# Interface mutations in a minibinder designed against a SWIM zinc finger protein

## The starting design

The starting design is a 91-residue minibinder that meets its target, a SWIM zinc finger protein from Actinoplanes, through its first strand, its helices and its C-terminus. The target sequence may represent just one domain of that protein.

Target: MAVLIDVAAFRGSVPAEITEAAERLLDLGDVADPEPVGGGARAVVTDGASRFEPWVGVVDRAFTGDCDCPADPGDDGLCVHAVAVALAAFEDGIRFAAAGIPHGEDTTEPGRADLRRAAEALDPRELTGLVIEQALRDPLFAARLLDAGAERSGD

Starting design: SNYLRYIFEGVSDEQYEEVMRLRLKDENGNPLMHLNIEVKNKETGEVKEFEATADGDDEDKAIAELEAFFDENADDISEEMRKSFLEFMAQ

In silico complex, binder last:
């Protein structure tokens, strides 16, 4: 079963500044041809000196972006790079599956939805233990954890 | 906003082409369930259009109302279209 996206409604749902930035990337040729992956579309996007590989598709009854850029809003919408890939995919006539898999057809790799489901099944103590274990092995994650904790404590 | 439109690949029962457009939010982002279905008879070229709206605040109630819409139009809208809607909503 294929899902077609209404492009006019899609554009109306995206903040104008994000659509404009995405169109600039397209006009500059910074969006590679999108490829069907996991029932959605993925392309390489060049943004200045950086290179990202956003995926767009239908997940949990919503058109969703999954991008490796720092500004990826996750469940809160689509970043500029994901919007650019979506617009390119619409123009190329790429059809979307009703249930997309951001990591392609490899069901052994977890997606964002799989990770959320697993985390929600754990109690807070189990989650805390996993978070600490990860922070001890990854200094960047540790820094993010400490920053988030400081914001909560009102420092 | 969510803006989805179902397309069946190929011919649904070989005599008809069906397109269902489903919207789950209104223009303000509030929950909604709106269906627009176009059914084209490939032999005659005739196109029929069917439309239904239900409140999105209570999904179970809205689905039941749209199931009644499919029942009322069962002579014109395929069982495959109905099943596709229900499967999409169940995920």
């Amino acid at each position: 079963m294929a899902v077609l996206i209404d492009v006019a409604a899609f554009r109306g749902s995206v903040p104008a500044e994000i659509t404009e930035a995405a169109e600039r990337l397209l006009d500059l040729g910074d969006v590679a041809d999108p490829e069907p992956v996991g029932g959605g579309a993925r392309a390489v996007v060049t943004d200045g000196a950086s290179r990202f590989e956003p995926w767009v598709g239908v997940v949990d009854r919503a058109f969703t972006g999954d991008c490796d850029c720092p500004a990826d809003p996750g469940d809160d919408g689509l970043c500029v790079h994901a919007v650019a890939v979506a617009l390119a995919a619409f123009e190329d006539g790429i059809r979307f599956a009703a249930a997309g898999i951001p990591h392609g057809e490899d069901t052994t790799e977890p997606g964002r939805a799989d990770l959320r489901r697993a985390a929600e099944a754990l109690d807070p103590r189990e989650l805390t233990g996993l978070v600490i274990e990860q922070a001890l092995r990854d200094p960047l994650f540790a820094a993010r954890l400490l920053d988030a904790g400081a914001e909560r404590s009102g420092d | 906003s969510n803006y989805l439109r179902y397309i069946f690949e190929g011919v649904s029962d070989e005599q008809y082409e069906e397109v269902m457009r489903l919207r789950l939010k209104d223009e303000n982002g509030n929950p909604l369930m709106h269906l627009n279905i176009e059914v084209k008879n490939k032999e005659t070229g005739e196109v029929k259009e069917f439309e239904a709206t239900a409140d999105g605040d209570d999904e179970d109630k809205a689905i039941a109302e749209l199931e009644a819409f499919f029942d009322e139009n069962a002579d014109d809208i395929s069982e495959e279209m109905r099943k596709s809607f229900l499967e999409f909503m169940a995920q």

On the binder's first strand, I7 rests against target L4 and E9 forms a salt bridge with target R95. Binder E59, in the first helix, pairs with target R61. From the second helix, binder F88 lies among target M1, V58, R61 and A98, while binder M89 touches R61 and hydrogen-bonds to it through the backbone. The binder's last residue, Q91, also leans on R61 and hydrogen-bonds to the backbone of target A98.

All structures here are models, and all effects on binding are computed from them rather than measured. Each step mutates the incumbent, the best design up to that point, and is compared with it.

## Step 1: R23->N and M33->I

R23->N and M33->I together give a better predicted binder, which becomes the incumbent. The positions lie on the binder's second and third strands, and neither has a lasting contact with the target before or after. Next to position 23, however, binder L24 now rests against target R61. The mutations may help indirectly by settling that loop, although their contributions cannot be separated.

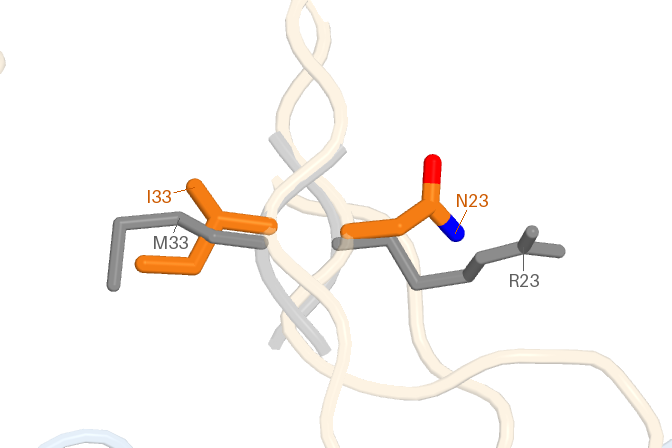
R23->N and M33->I, with no target residue near enough to draw; in the close-ups, old side chains are gray, new ones orange and target residues blue. These views use one predicted model apiece and draw its polar contacts as dashes; only those that persist from model to model count as bonds in the text.

## Step 2: I7->A and D60->E

The combination of I7->A and D60->E is computed to be unfavorable and is dropped. In the incumbent, binder I7 makes a backbone hydrogen bond with target L4 and lies against L4 and D6. Alanine only grazes target V3 and L4, and the hydrogen bond is gone. Position 60, in the binder's first helix, stays clear of the target with either acid, so the smaller side chain at position 7 is the likelier cause.

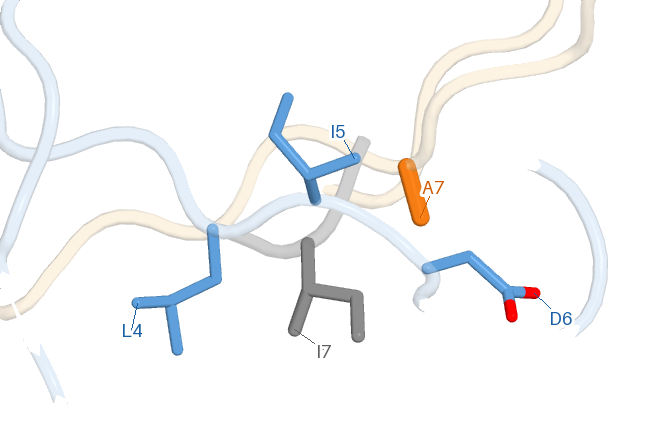
I7->A beside target L4, I5 and D6.

## Step 3: F8->Q

F8->Q alone makes a far poorer predicted binder and is not kept. Binder F8, on the first strand, covers target M1 and V3, whereas the glutamine variant cannot be placed on the target with confidence. A polar amide is presumably a poor substitute for an aromatic ring against these two nonpolar side chains.

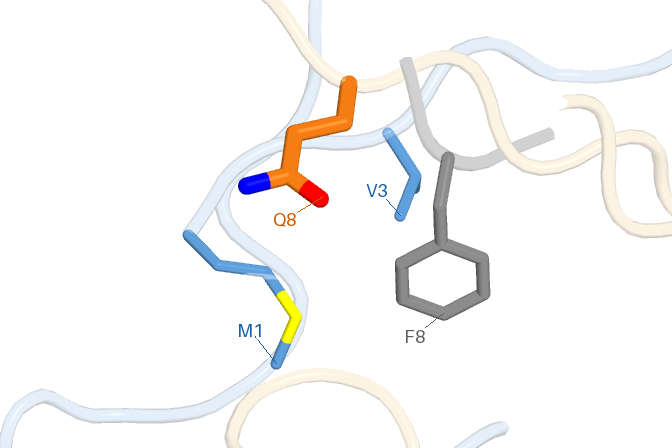
F8->Q near target M1 and V3, with the variant overlaid on the earlier design's pose.

## Step 4: R5->E and F88->A

R5->E with F88->A is computed to be strongly unfavorable, and the incumbent stands. Binder R5, just before the first strand, lies against target D6 and shares a backbone hydrogen bond with it. In the variant the binder shifts: E5 bonds to the backbone of target L4, while binder Y3 takes over the bond to D6 and meets target F10 and F63. Binder L4 loses target F10, and binder Y6 loses target I5 and R61. A88 merely brushes target M1 and R61.

Placing an acid beside D6 and removing a well-surrounded ring are both plausible causes, and this step cannot distinguish them.

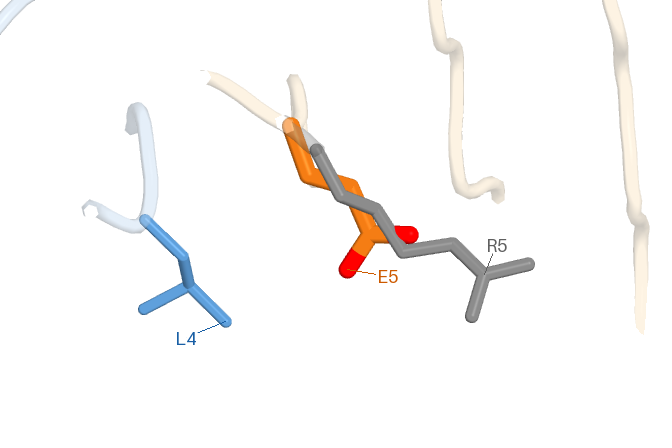
R5->E beside target L4, with the old binder overlaid on the new pose.

## Step 5: N2->T and E9->I

With N2->T and E9->I, the design is a much poorer predicted binder, so both are discarded. Binder N2, in the N-terminal loop, only skims target S13, but E9 supplies the salt bridge to target R95. The variant has no reliable placement. Isoleucine cannot pair with arginine, which makes position 9 the more natural suspect, though the threonine may contribute.

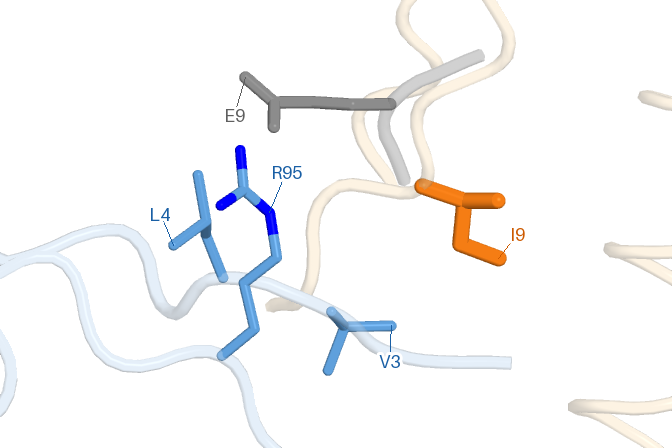
E9->I near target V3, L4 and R95, with the variant superposed on the earlier design's pose.

## Step 6: F8->W, L24->F and F88->Y

The triple mutation F8->W, L24->F and F88->Y is computed to be highly unfavorable and is set aside. It enlarges the binder side chains that meet target M1 and V3 (F8), target R61 (L24), and the pocket of target M1, V58, R61 and A98 (F88). How this variant would dock is uncertain. Crowding may be responsible, or the tyrosine hydroxyl may suit the pocket badly, but no single mutation can be blamed.

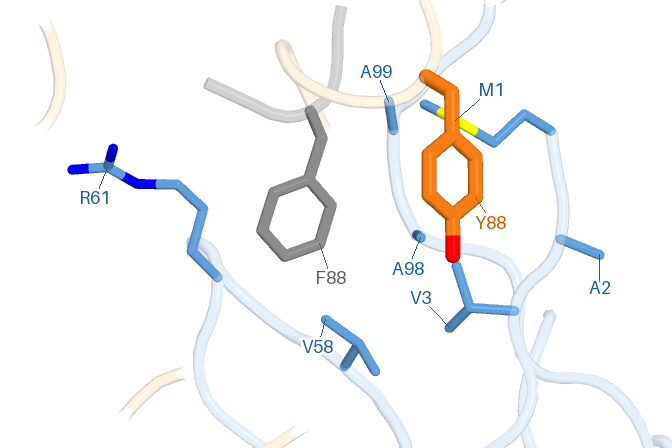
F88->Y among target M1, A2, V3, V58, R61, A98 and A99, with the variant placed on the earlier design's pose.

## Step 7: I7->A and M89->F

Pairing I7->A with M89->F yields a poorer predicted binder, leaving the incumbent in place. The binder slips, so that A7 still touches target L4 but makes its backbone hydrogen bond with target A2. Binder Y3 replaces R5 as the backbone partner of target D6 and meets target F10 and S13, while binder L4 loses F10. In the second helix, F89 lies against target R61 without the backbone bond that M89 makes.

Both variants containing A7 lose the bond from that position to target L4. This suggests that isoleucine helps hold the strand in register, although the alanine is never tested alone.

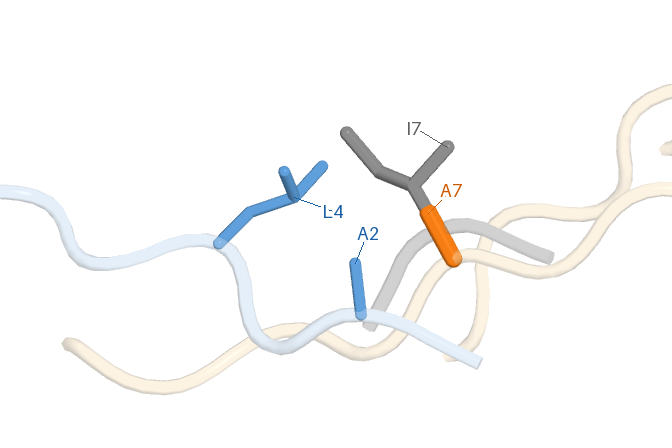
I7->A beside target A2 and L4, with the old binder superposed on the new pose.

## Step 8: Y6->E, F88->W and Q91->Y

Y6->E, F88->W and Q91->Y produce a far poorer predicted binder, and none is retained. Binder Y6, on the first strand, rests on target I5 and hydrogen-bonds to the backbone of target R61 and F63. Binder F88 occupies its pocket, and Q91 touches target R61 and A99 while bonding to the backbone of A98. The variant finds no dependable pose. Glutamate lacks the ring and reach of tyrosine, and the two larger aromatics may crowd the C-terminal site, so several explanations remain open.

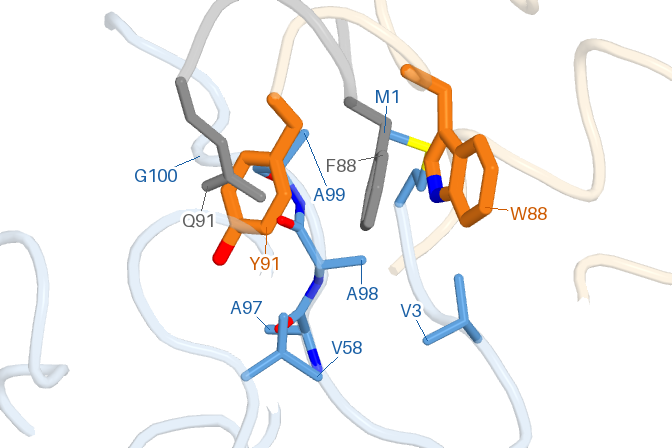
F88->W and Q91->Y near target M1, V3, V58, A97, A98, A99 and G100, with the variant overlaid on the earlier design's pose.

## Step 9: I7->V and E59->A

I7->V and E59->A are jointly computed to be very unfavorable and are dropped. Valine shortens the binder side chain that meets target L4 and D6, and alanine removes the acid that pairs with target R61. No trustworthy arrangement of the complex emerges. Since the variants with the more drastic A7 still dock, the lost salt bridge may matter more here, but that inference is indirect.

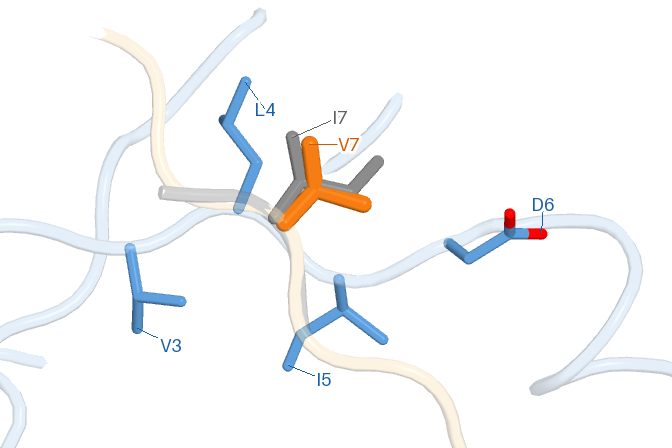
I7->V beside target V3, L4, I5 and D6.

## Step 10: Y6->K

On its own, Y6->K gives a much poorer predicted binder, and the incumbent is unchanged. With lysine, the binder's position on the target is no longer well defined. Tyrosine offers both a flat surface for target I5 and hydrogen bonding to the backbone of target R61 and F63, a combination that a flexible, charged chain probably cannot reproduce. The same reasoning fits the glutamate of step 8.

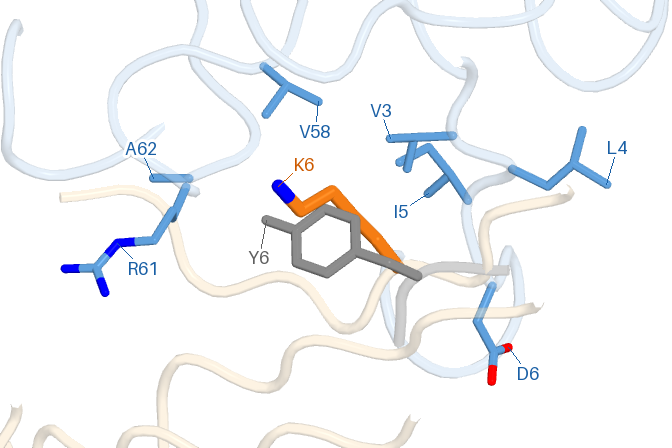
Y6->K near target V3, L4, I5, D6, V58, R61 and A62.

## Step 11: L4->I

L4->I is computed to be favorable, and the variant becomes the incumbent. In the binder's N-terminal loop, leucine touches target F10, and isoleucine keeps that contact while adding target I5. The two side chains are the same size, so the gain probably reflects shape, with the branch nearer the backbone fitting this hydrophobic patch better.

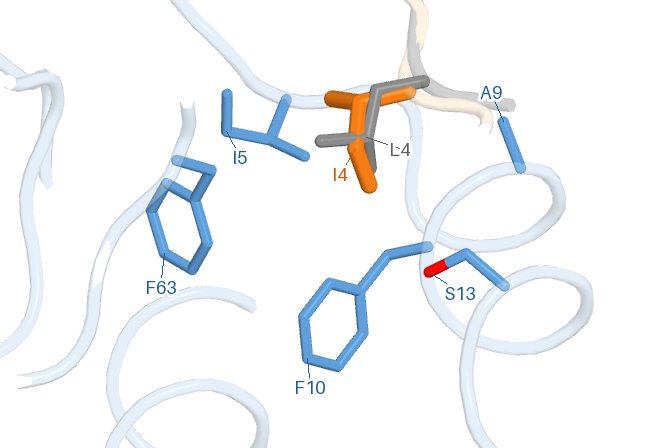
L4->I near target I5, A9, F10, S13 and F63.

## Step 12: N36->E

N36->E leaves predicted binding essentially unchanged and is not adopted. Neither residue engages the target from this position on the binder's third strand. Elsewhere, binder R5 loses a salt bridge to target D6, binder F88 loses target V58, and binder M89 loses target R61. These losses do not show in the outcome, which cautions against reading much into every small contact change.

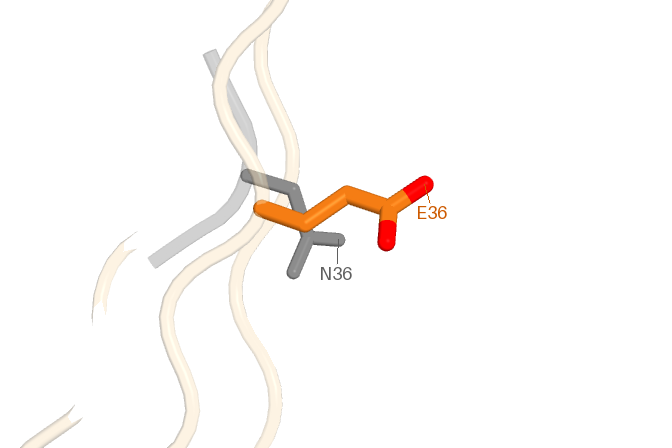
N36->E, with no target residue near enough to draw.

## Step 13: I4->P, R21->Y and E87->D

The design carrying I4->P, R21->Y and E87->D is a better predicted binder and takes over as incumbent. Binder P4 keeps target I5 and exchanges target F10 for F63. Nearby, binder N2 gains a backbone hydrogen bond with F63, while binder Y3 leaves target A9. Position 21, on the binder's second strand, remains away from the target, and D87 in the second helix gains only a glancing contact with target M1.

Proline restricts the backbone and may hold the loop where N2 can bond. That reading fits the contacts, but the improvement belongs to the three mutations together.

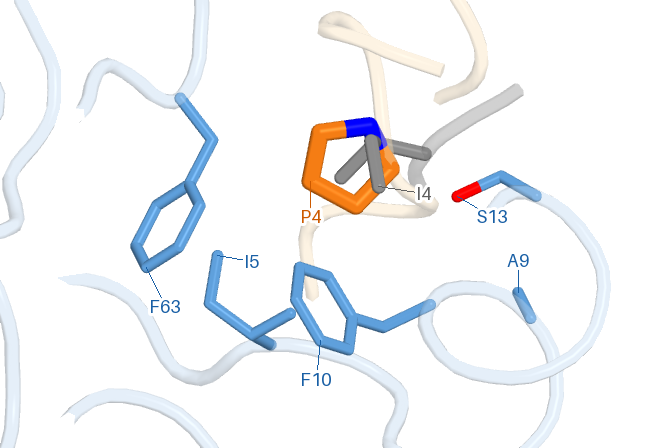
I4->P near target I5, A9, F10, S13 and F63.

## Step 14: N2->Y and P4->L

N2->Y with P4->L is computed to be unfavorable, so the incumbent remains. Binder Y2 spreads over target S13, V14, G77 and L78 and hydrogen-bonds to the backbone of L78, but the backbone bond to target F63 is lost. Binder L4 touches target F10 and F63 and gives up I5, while binder Y3 gains target A9 and a backbone bond to S13. The new contacts apparently do not compensate for those surrendered.

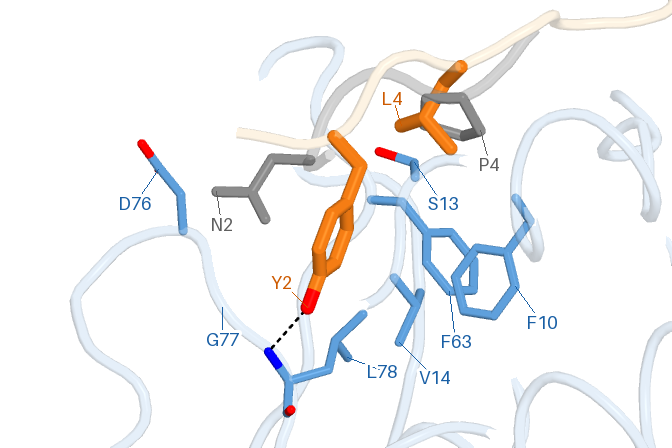
N2->Y and P4->L near target F10, S13, V14, F63, D76, G77 and L78.

## Step 15: N2->Y and L24->I

N2->Y combined with L24->I is computed to be about neutral and is not carried forward. With P4 present, binder Y2 keeps the backbone bond to target F63 while covering target F10, S13, V14, G77 and L78, and binder S1 gains a backbone bond with target D75. Binder I24 meets target R61 as leucine does. The comparison points to P4->L as the likelier liability in step 14, and the larger footprint of Y2 brings no evident benefit here.

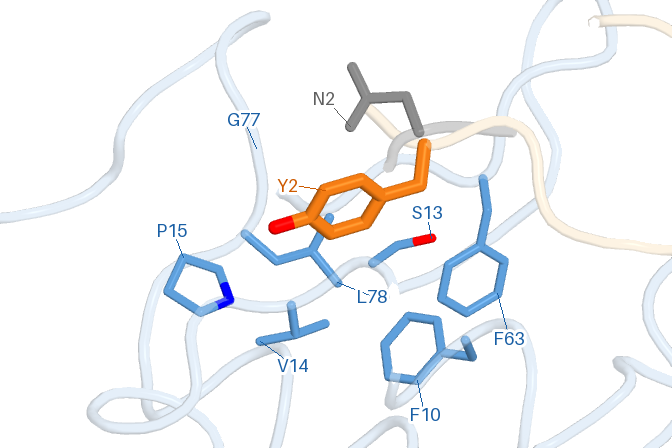
N2->Y near target F10, S13, V14, P15, F63, G77 and L78.

## Step 16: M89->S and Q91->V

M89->S and Q91->V result in a far poorer predicted binder and are discarded. In the incumbent, binder M89 lies against target R61, and binder Q91 contacts target R61, A98 and A99, hydrogen-bonding to the backbone of both alanines. The variant cannot be docked convincingly. Serine offers little surface for the arginine's long chain, and valine has no side-chain group for hydrogen bonding, so either loss could be responsible.

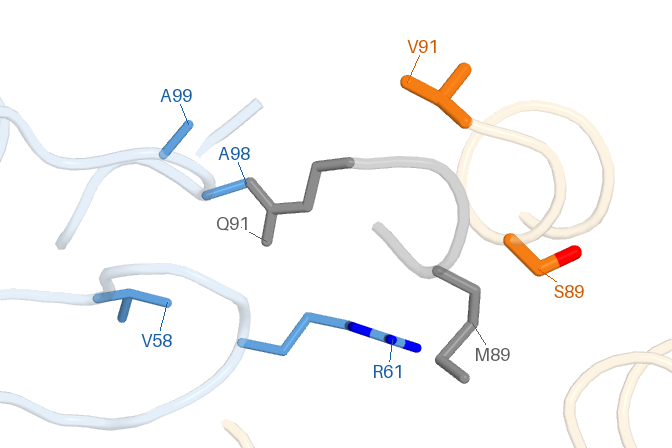
Q91->V and M89->S near target V58, R61, A98 and A99, with the variant superposed on the earlier design's pose.

## The final design

The best design overall is that of step 13, a far better predicted binder than the start, with a confidently modelled interface. It carries L4->P (by way of isoleucine), R21->Y, R23->N, M33->I and E87->D.

Final design: SNYPRYIFEGVSDEQYEEVMYLNLKDENGNPLIHLNIEVKNKETGEVKEFEATADGDDEDKAIAELEAFFDENADDISEEMRKSFLDFMAQ

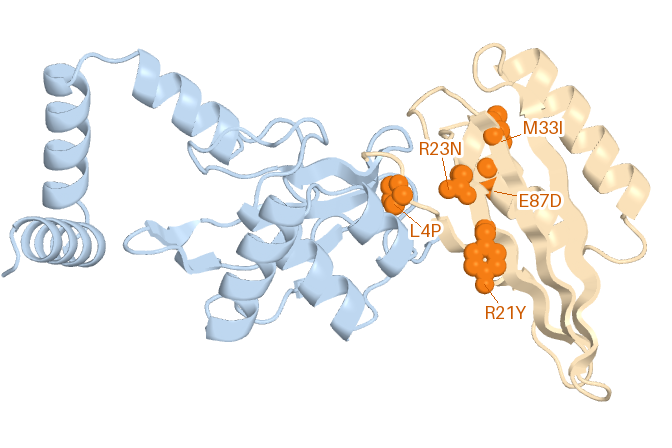
The whole final complex, with the target in pale blue, the binder in pale orange and the side chains that differ from the start as orange spheres.

## What this target wants from a binder

The predictions favor an N-terminal segment that runs along the target's own N-terminal residues, with backbone hydrogen bonds from binder R5 to target D6, I7 to target L4, and N2 to target F63. The clearest side-chain preferences, each supported by a single mutation, are tyrosine at binder position 6, against target I5 and the backbone of R61 and F63, and phenylalanine at position 8, over target M1 and V3. Position 4 suits a compact nonpolar residue that reaches target I5: isoleucine improves on leucine, and proline appears in the best design.

Evidence from combined mutations also favors keeping binder R5 beside target D6, isoleucine at position 7, and the acids E9 and E59 opposite target R95 and R61. At the other end of the binder, it supports phenylalanine in the pocket at position 88, methionine at 89 against target R61, and glutamine at 91 for the backbone of target A98 and A99.

The predictions argue against a charged residue at binder position 6 or a polar one at position 8. Less directly, they discourage trimming I7, removing either acid, and shrinking or enlarging F88. Extra contacts are not enough in themselves, and the better predicted binders are those that preserve these anchors while refining the loop around position 4.